# A minibinder against an HNH endonuclease

The starting design is a 77-residue minibinder that lays a β-sheet, a loop and a helix against its target, an HNH endonuclease from Enterobacterales. Structures and outcomes here are all a computer's predictions, with no experiment behind them.

Target: MAKLTKEQRAELREKFGGRCAYCGCVLPEKGWHADHVEPVMRESEQDMAAAAKGLFKLKATGKVWHESRDCIENLNPACAPCNLFKTTYSLETFREQIAAQAERARAYSVNFRTAERFGLVEVKDAPVVFWFERYQEAQHG

Starting binder: QKITITASKKDEGYEFTIIYDGKRAIIYYDLEKNTWHFLNADEEFVISLKFAEKVKKQLEKYIRKKGSPKKFVVYDR

Predicted complex (target, then binder):
Amino acid sequence: MAKLTKEQRAELREKFGGRCAYCGCVLPEKGWHADHVEPVMRESEQDMAAAAKGLFKLKATGKVWHESRDCIENLNPACAPCNLFKTTYSLETFREQIAAQAERARAYSVNFRTAERFGLVEVKDAPVVFWFERYQEAQHG
Amino acid sequence: QKITITASKKDEGYEFTIIYDGKRAIIYYDLEKNTWHFLNADEEFVISLKFAEKVKKQLEKYIRKKGSPKKFVVYDR
């Protein structure tokens, strides 16, 4: 599925109350994305003309991996930060990566550790729950 | 200049999400076929060929050491 119609895109944006399926932020009118919940992979190959100039560049071949996932049922509305961070993760891998972020910040940033020691930042011990999961429970509850 | 790499072990290979200057590409290594694949590349993802060779060596090292899923950085220095 190459492109959503204007009507389809409007319906997708409202799928979970006009909010990002993952973090729950209110979606802007522009700049949000139709995210494949389970990833679809578009194949690329090296651009050999660019390589002749000493550059590594990629171009699409037109082939698609997991093409059957390229359907409306596999789309969630996502804000740009969530779409970028989720990339091609499966949903559960995405959850795992989010859950690991506080420890990664602590491990790699003196500034983060300092802020935490002085009480300017507090890391909560809570499971990652996506907005769409809470939205769906409320609708079925 | 730097590239951020997120590595994931999949059933039949390794998947690397490569981010440079906000541009994204995916490199997949198939362990059974010993083949490299490029996926979901942004149109503007471009680096020097020398830097790409350095990155490839780091990915090969990661695979030989059977690395765990993690995020790491390669510098063009």

The binder's fourth strand pairs backbone to backbone with the target's Arg42 and Ser44, while neighbouring side chains rest on the target's Met41 and Trp65. The binder's loop and helix gather around the target's Phe56, and its second strand reaches the target's Thr87 and Thr88. Each variant is made from, and compared with, the incumbent, the best design so far.

## The helix and the first three strands

What does L49S do in the binder's helix? Leu49 lies against the target's Gly54, Leu55 and Phe56, with a backbone hydrogen bond to Gly54. The substitution is predicted to be tolerated, and the incumbent stays. Serine keeps that bond and adds others to the backbone of Gly54 and Leu55, which may repay the lost hydrophobic packing.

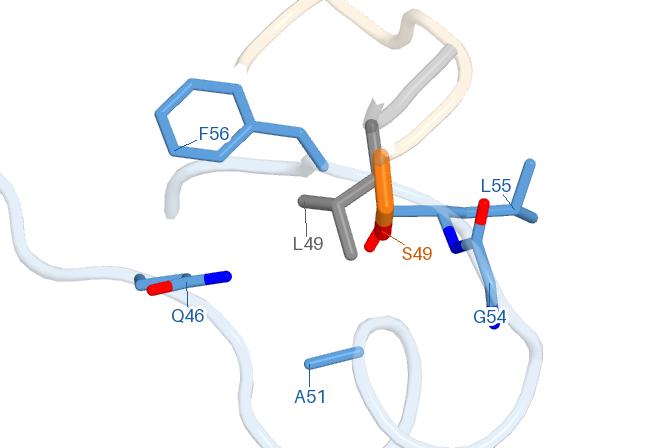
L49S near the target's Gly54, Leu55 and Phe56, with the old side chain gray, the new one orange and target residues blue. Dashes in these pictures mark polar contacts in a single prediction; some don't hold up in repeat predictions, and the text doesn't count them.

How do E15G and A25K fare together? The binder's Glu15, in strand 2, hydrogen-bonds to the target's Thr88, and Ala25, in strand 3, grazes the target's Leu58. The predicted effect is negative, and the variant cannot be placed reliably on the target. Glycine removes a bonding side chain and may loosen the strand, while lysine adds bulk and charge. Either could be responsible.

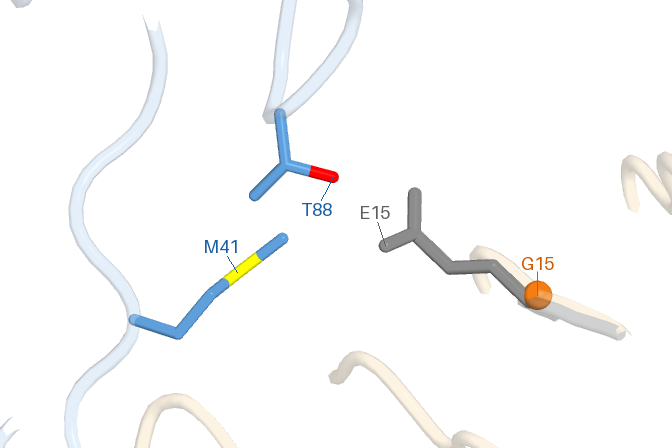
E15G near the target's Met41 and Thr88, with the variant laid onto the earlier design's pose.

What about K10E with A52V? The binder's Lys10, in strand 1, has no lasting partner, and Ala52, in the helix, rests on the target's Phe56. This variant outperforms in silico and becomes the incumbent. Glu10 packs against and hydrogen-bonds to the target's Thr93, Val52 stays on Phe56, and the binder's Leu49 gains the target's Ala51. A carboxylate suits a hydroxyl and valine suits an aromatic ring, so both may contribute.

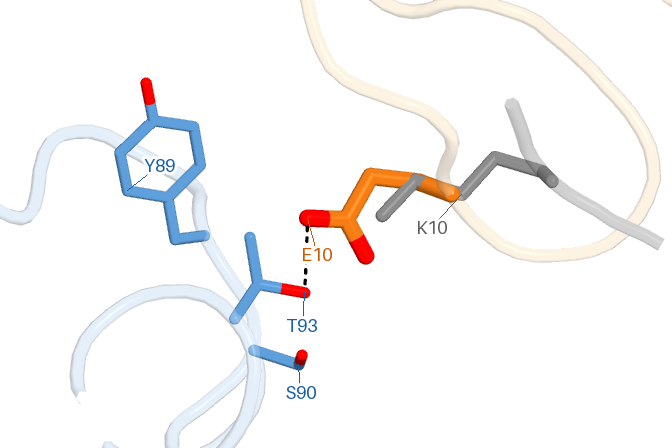
K10E near the target's Tyr89, Ser90 and Thr93.

Does K9H matter, one position along? The binder's Lys9 only brushes the target's Thr93. The predicted effect is neutral, and the substitution is not kept. Histidine is just as marginal, probably because this side chain points away from the interface.

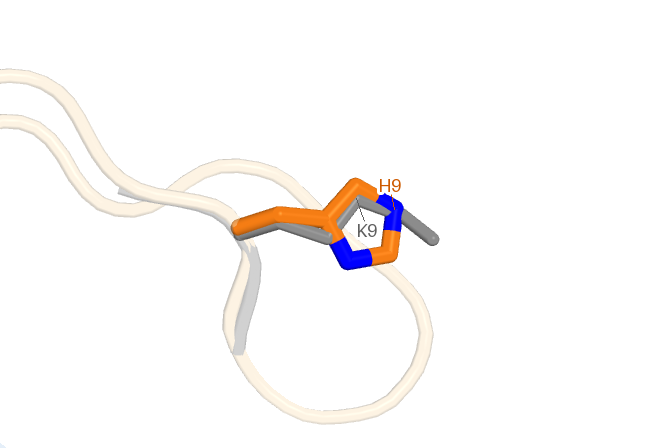
K9H, with no target residue close enough to be drawn.

## The sheet, from Met41 to Tyr89 of the target

What happens when S8T accompanies L39S? The binder's Ser8 sits against the target's Tyr89, and Leu39, in strand 4, covers the target's Met41, Glu43 and Trp65. The pair is predicted to be severely damaging. Thr8 hardly reaches Tyr89, and Ser39 retains only Met41. The binder's Tyr28 also leaves Trp65, and its Glu10 leaves Thr93. Uncovering a hydrophobic patch is a plausible cause, though the two substitutions cannot be separated.

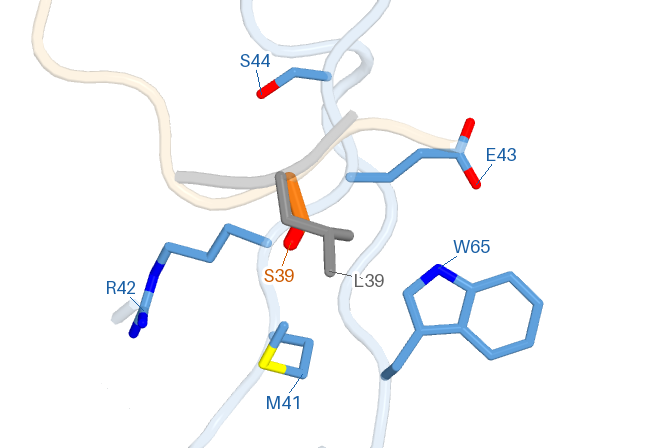
L39S near the target's Met41, Glu43 and Trp65.

How does strand 4 respond to N40M? The binder's Asn40 touches the target's Met41 and bonds to the backbone of Arg42 through both its own backbone and its side chain. The variant underperforms badly in silico, and no dependable bound arrangement emerges. Methionine cannot reproduce the amide's hydrogen bond, which may be what steadies the strand pairing.

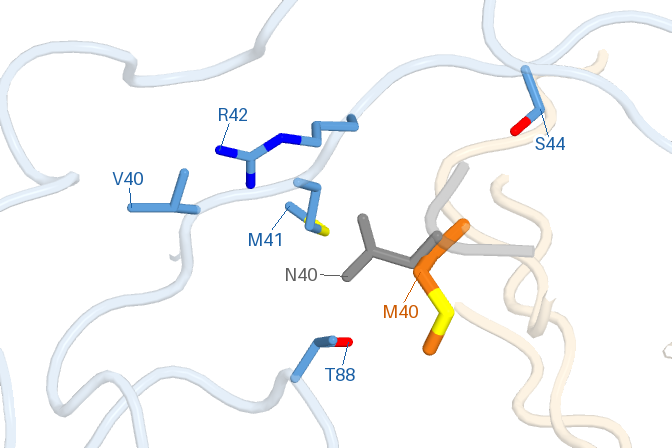
N40M near the target's Val40, Met41 and Arg42.

What does T17H bring to strand 2? In the incumbent, the binder's Thr17 makes only glancing contact with the target's Thr87. The substitution is predicted to be advantageous and is carried forward. His17 packs against both Thr87 and Tyr89, and the binder's Glu10 gains a bond to the backbone of the target's Ser90. The larger ring seems to bridge a gap that threonine leaves open.

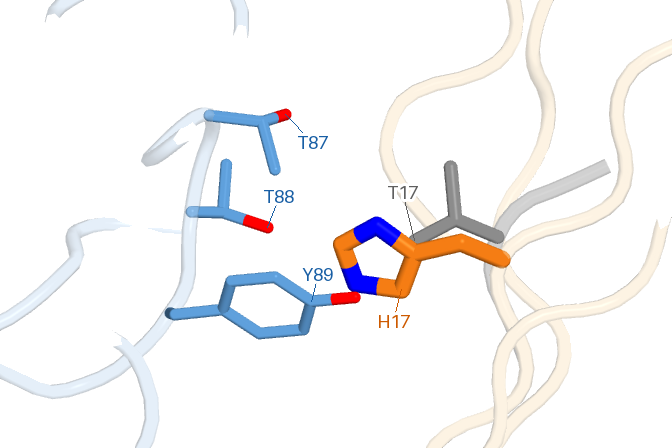
T17H near the target's Thr87, Thr88 and Tyr89.

And N40K, which puts a charge where the binder's Asn40 meets the target's Met41 and the Arg42 backbone? The predicted effect is strongly negative, again without a trustworthy placement. Lysine can donate hydrogen bonds, but it is probably too long to make the one asparagine makes, and its charge may be unwelcome near an arginine.

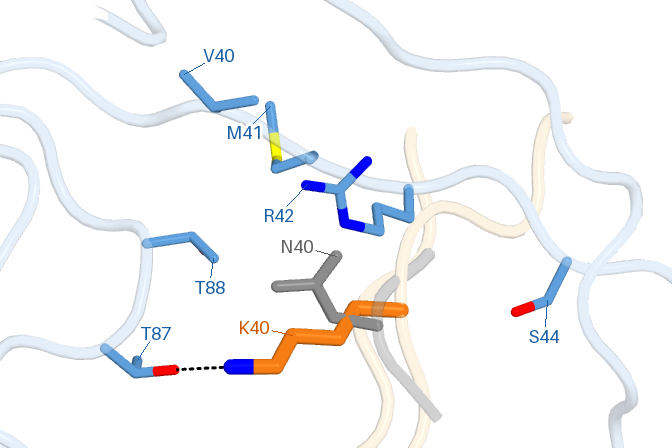
N40K near the target's Met41, Arg42 and Thr88.

## Around the target's Phe56, Leu58 and Trp65

How does L49S behave in the present incumbent, where Leu49 touches the target's Ala51, Gly54, Leu55 and Phe56? It is again predicted to be tolerated and is not adopted. Serine once more trades packing for bonds to the target's backbone. The binder's Phe45 gains the target's Leu58 while its Glu10 loses the Ser90 backbone, so gains and losses may cancel.

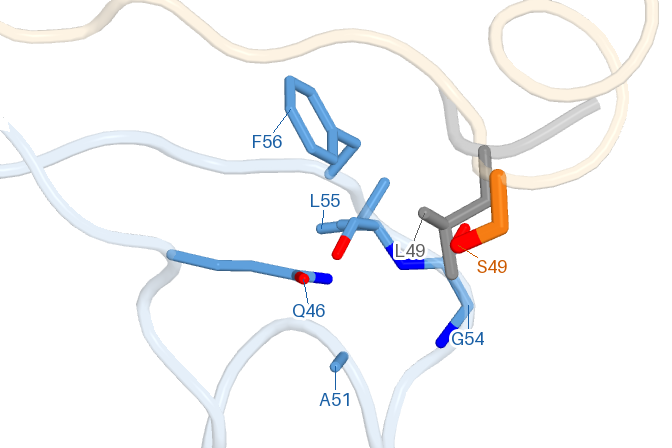
L49S near the target's Ala51, Gly54, Leu55 and Phe56.

What follows from A41T, in the loop where the binder's Ala41 leans on the target's Leu58? In silico it is level with the incumbent, which stays. Threonine keeps the contact, suggesting room for a slightly larger residue. A new bond between the binder's His17 and the target's Thr88 brings no evident benefit.

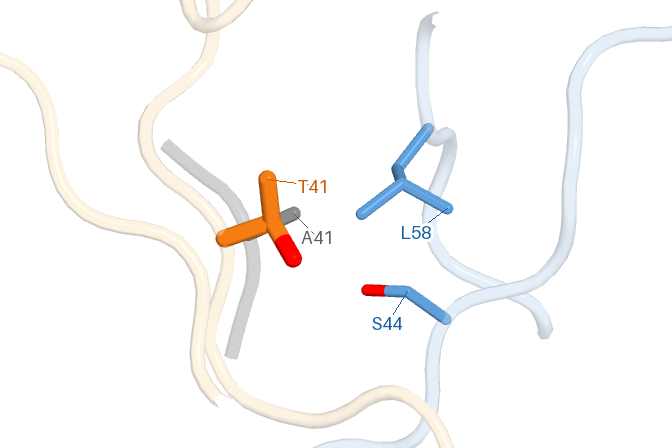
A41T near the target's Ser44 and Leu58.

What if Y28Q and L39Q arrive together? The binder's Tyr28 and Leu39 both lie on the target's Trp65, and Leu39 also meets Met41 and Glu43. The variant is predicted to be highly damaging. Gln28 merely skims Met41, Gln39 lies against Met41 and Arg42, and the binder's Glu10 loses its bonds to the target's Ser90. Neither glutamine holds Trp65, whose broad ring likely prefers hydrophobic partners, but their shares of the loss are unknown.

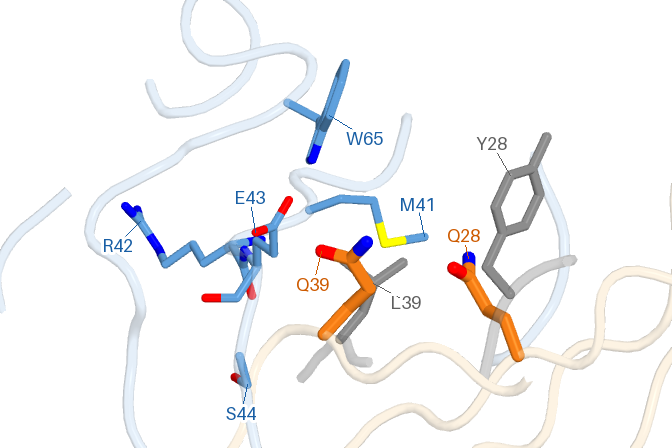
L39Q and Y28Q near the target's Met41, Arg42 and Trp65.

## Strand 1 and the helix

What is the effect of E10Q, which keeps the shape and removes the charge? The binder's Glu10 hydrogen-bonds to the target's Thr93 and to the side chain and backbone of Ser90. The variant underperforms in silico. Gln10 finds no steady partner, which suggests that these hydroxyl and backbone groups favor the stronger hydrogen-bond acceptor, a carboxylate.

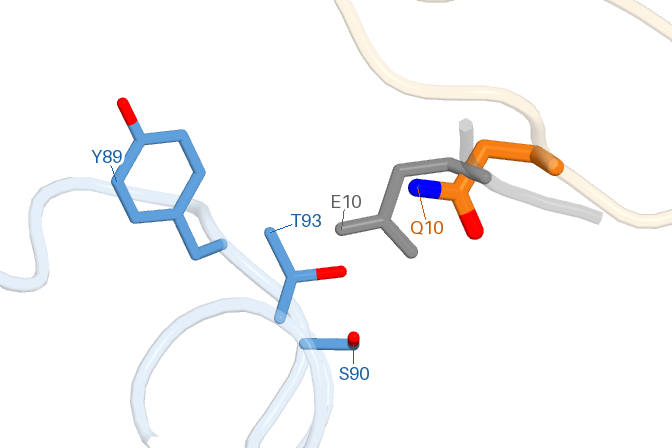
E10Q near the target's Ser90 and Thr93.

Where does A7T with V52I lead? The binder's Ala7 is on the fringe of the target's Gln97, and Val52 sits on the target's Phe56. The predicted effect is neutral, so neither is kept. Thr7 makes a backbone hydrogen bond to Gln97 and Ile52 remains on Phe56, but Glu10 loses its Ser90 backbone bond and its packing on Thr93, perhaps offsetting any gain.

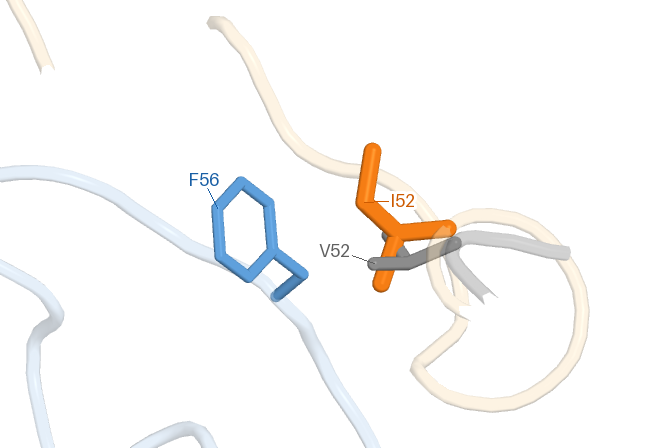
V52I beside the target's Phe56.

What does removing a hydroxyl with S8A do? The binder's Ser8 now only skirts the target's Tyr89, Thr93 and Gln97. The predicted effect is positive, and this variant becomes the incumbent. Ala8 settles on Tyr89, the binder's Thr6 hydrogen-bonds to that tyrosine, and its Glu15 packs against Thr88 and Tyr89. A small nonpolar side chain probably lets the sheet sit more snugly on the ring.

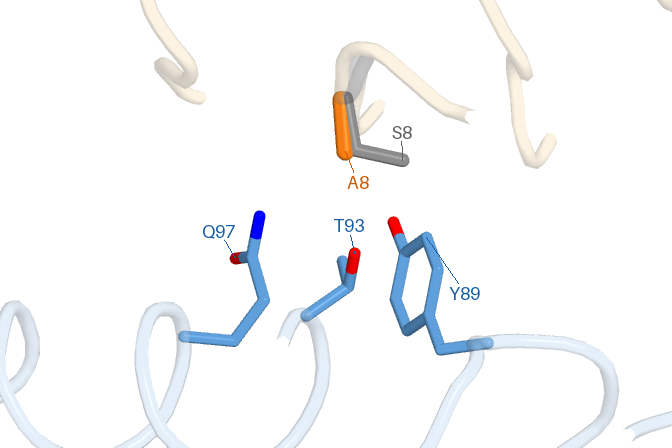
S8A near the target's Tyr89, Thr93 and Gln97.

## Beside the target's Arg42, Ser90 and Gly54

How does a branched residue fare in N40I, given the backbone and side-chain bonds from the binder's Asn40 to the target's Arg42? The substitution is predicted to be damaging. Ile40 keeps the backbone pairing and packs on the target's Met41, Arg42 and Thr88, but has no side-chain hydrogen bond. As with methionine and lysine, losing the short amide is the likely cost, and added packing does not cover it.

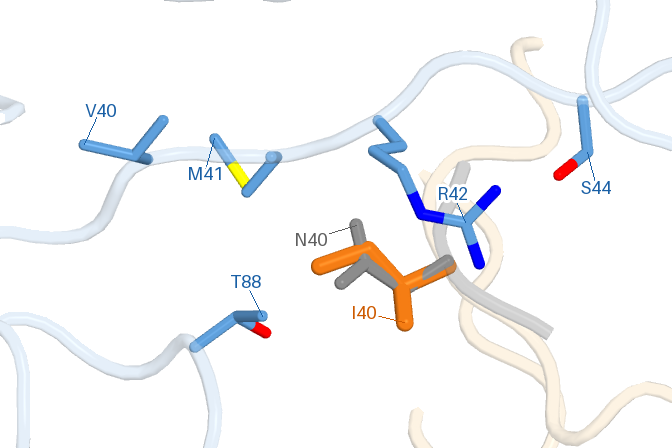
N40I near the target's Met41, Arg42 and Thr88.

What happens when E10K restores the original lysine, in place of the glutamate bonded to the target's Ser90 and Thr93? The variant underperforms by a wide margin in silico. Lys10 scarcely reaches Ser90, the binder's Ala8 comes off Tyr89, and its Glu15 comes off Thr88. Together with the glutamine result, this suggests that the carboxylate anchors this whole side of the sheet.

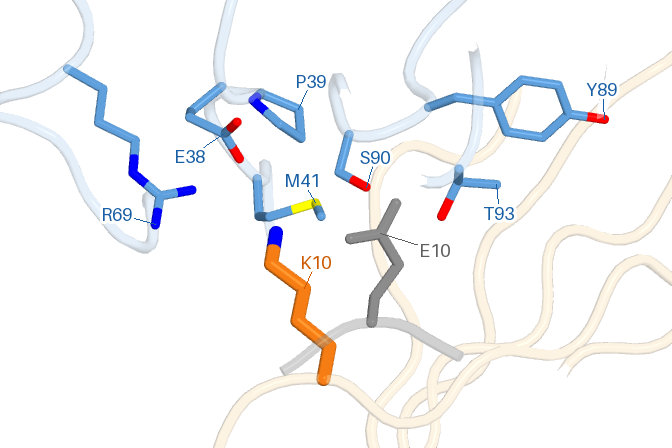
E10K near the target's Tyr89, Ser90 and Thr93.

And if E10K comes with L49N? The binder's Glu10 holds the target's Ser90 and Thr93, while Leu49 lies along Ala51, Gly54, Leu55 and Phe56. The predicted effect is strongly negative. Lys10 again hardly meets Ser90, and the binder's Thr6 and Ala8 lose Tyr89. Asn49 keeps the Gly54 backbone bond and adds one to the Phe56 backbone. Since E10K alone produces a large drop, this says little about asparagine.

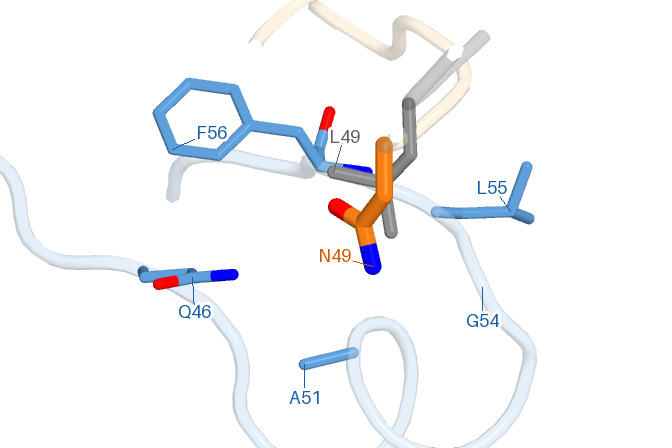
L49N near the target's Gly54, Leu55 and Phe56.

What does an aromatic ring do in L39Y? The binder's Leu39 rests on the target's Met41 and Trp65, with a backbone bond to Ser44. The substitution is predicted to be tolerated, and the incumbent is unchanged. Tyr39 covers the target's Met41, Arg42, Glu43 and Trp65, while the binder's Tyr28 loses Trp65 and its Ile26 loses Thr88. The ring appears to supply leucine's hydrophobic cover, at some expense to its neighbours.

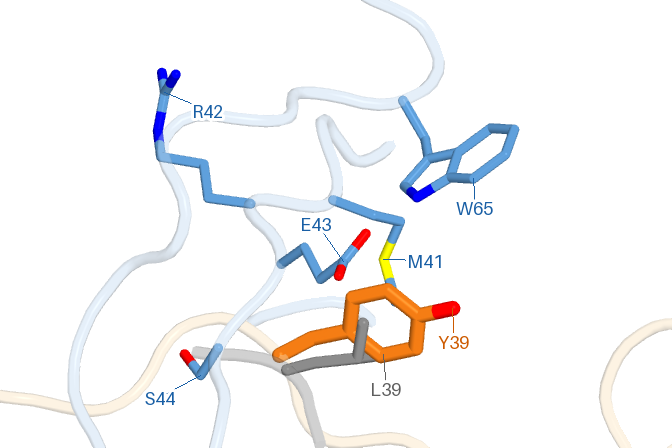
L39Y near the target's Met41, Arg42, Glu43 and Trp65.

## The whole interface

The best design carries S8A, K10E, T17H and A52V. It far outperforms the starting design in silico, and its interface is predicted with confidence.

Final binder: QKITITAAKEDEGYEFHIIYDGKRAIIYYDLEKNTWHFLNADEEFVISLKFVEKVKKQLEKYIRKKGSPKKFVVYDR

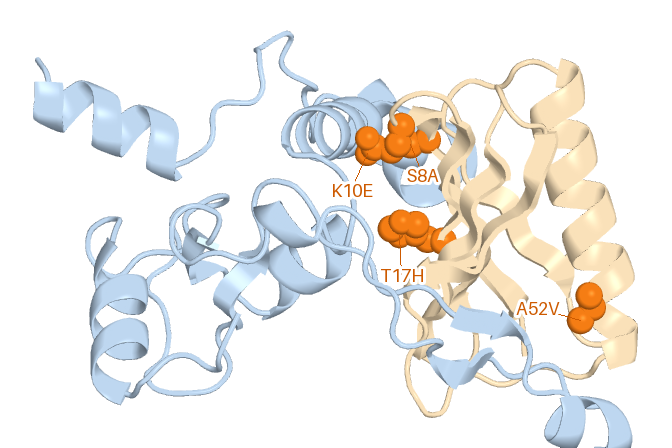
The final complex, with the target pale blue, the binder pale orange and the side chains that differ from the start as orange spheres.

What does this target want from a binder? Along its loop and helix from Thr87 to Thr93, the predictions favor glutamate at binder position 10 for hydrogen bonds, alanine at 8 against Tyr89, and histidine at 17, which ends up bonded to Thr87 and Thr88. The binder's Glu15 also holds Thr88, though it is never changed alone.

At the strand pairing, they favor asparagine at binder position 40 and leucine or tyrosine at 39, with the binder's Tyr28 and His37 helping to cover the target's Trp65. Around the target's Phe56, the binder's Phe38, Phe45, Ile47 and Val52 supply hydrophobic packing, while position 49 accepts leucine or serine, both keeping the backbone bond to the target's Gly54.

The predictions argue against glutamine or lysine at binder position 10, and against methionine, lysine or isoleucine at 40. Less certainly, because those substitutions come in pairs, they discourage glycine at 15, lysine at 25, and trading the binder's cover of Trp65 for serine or glutamine.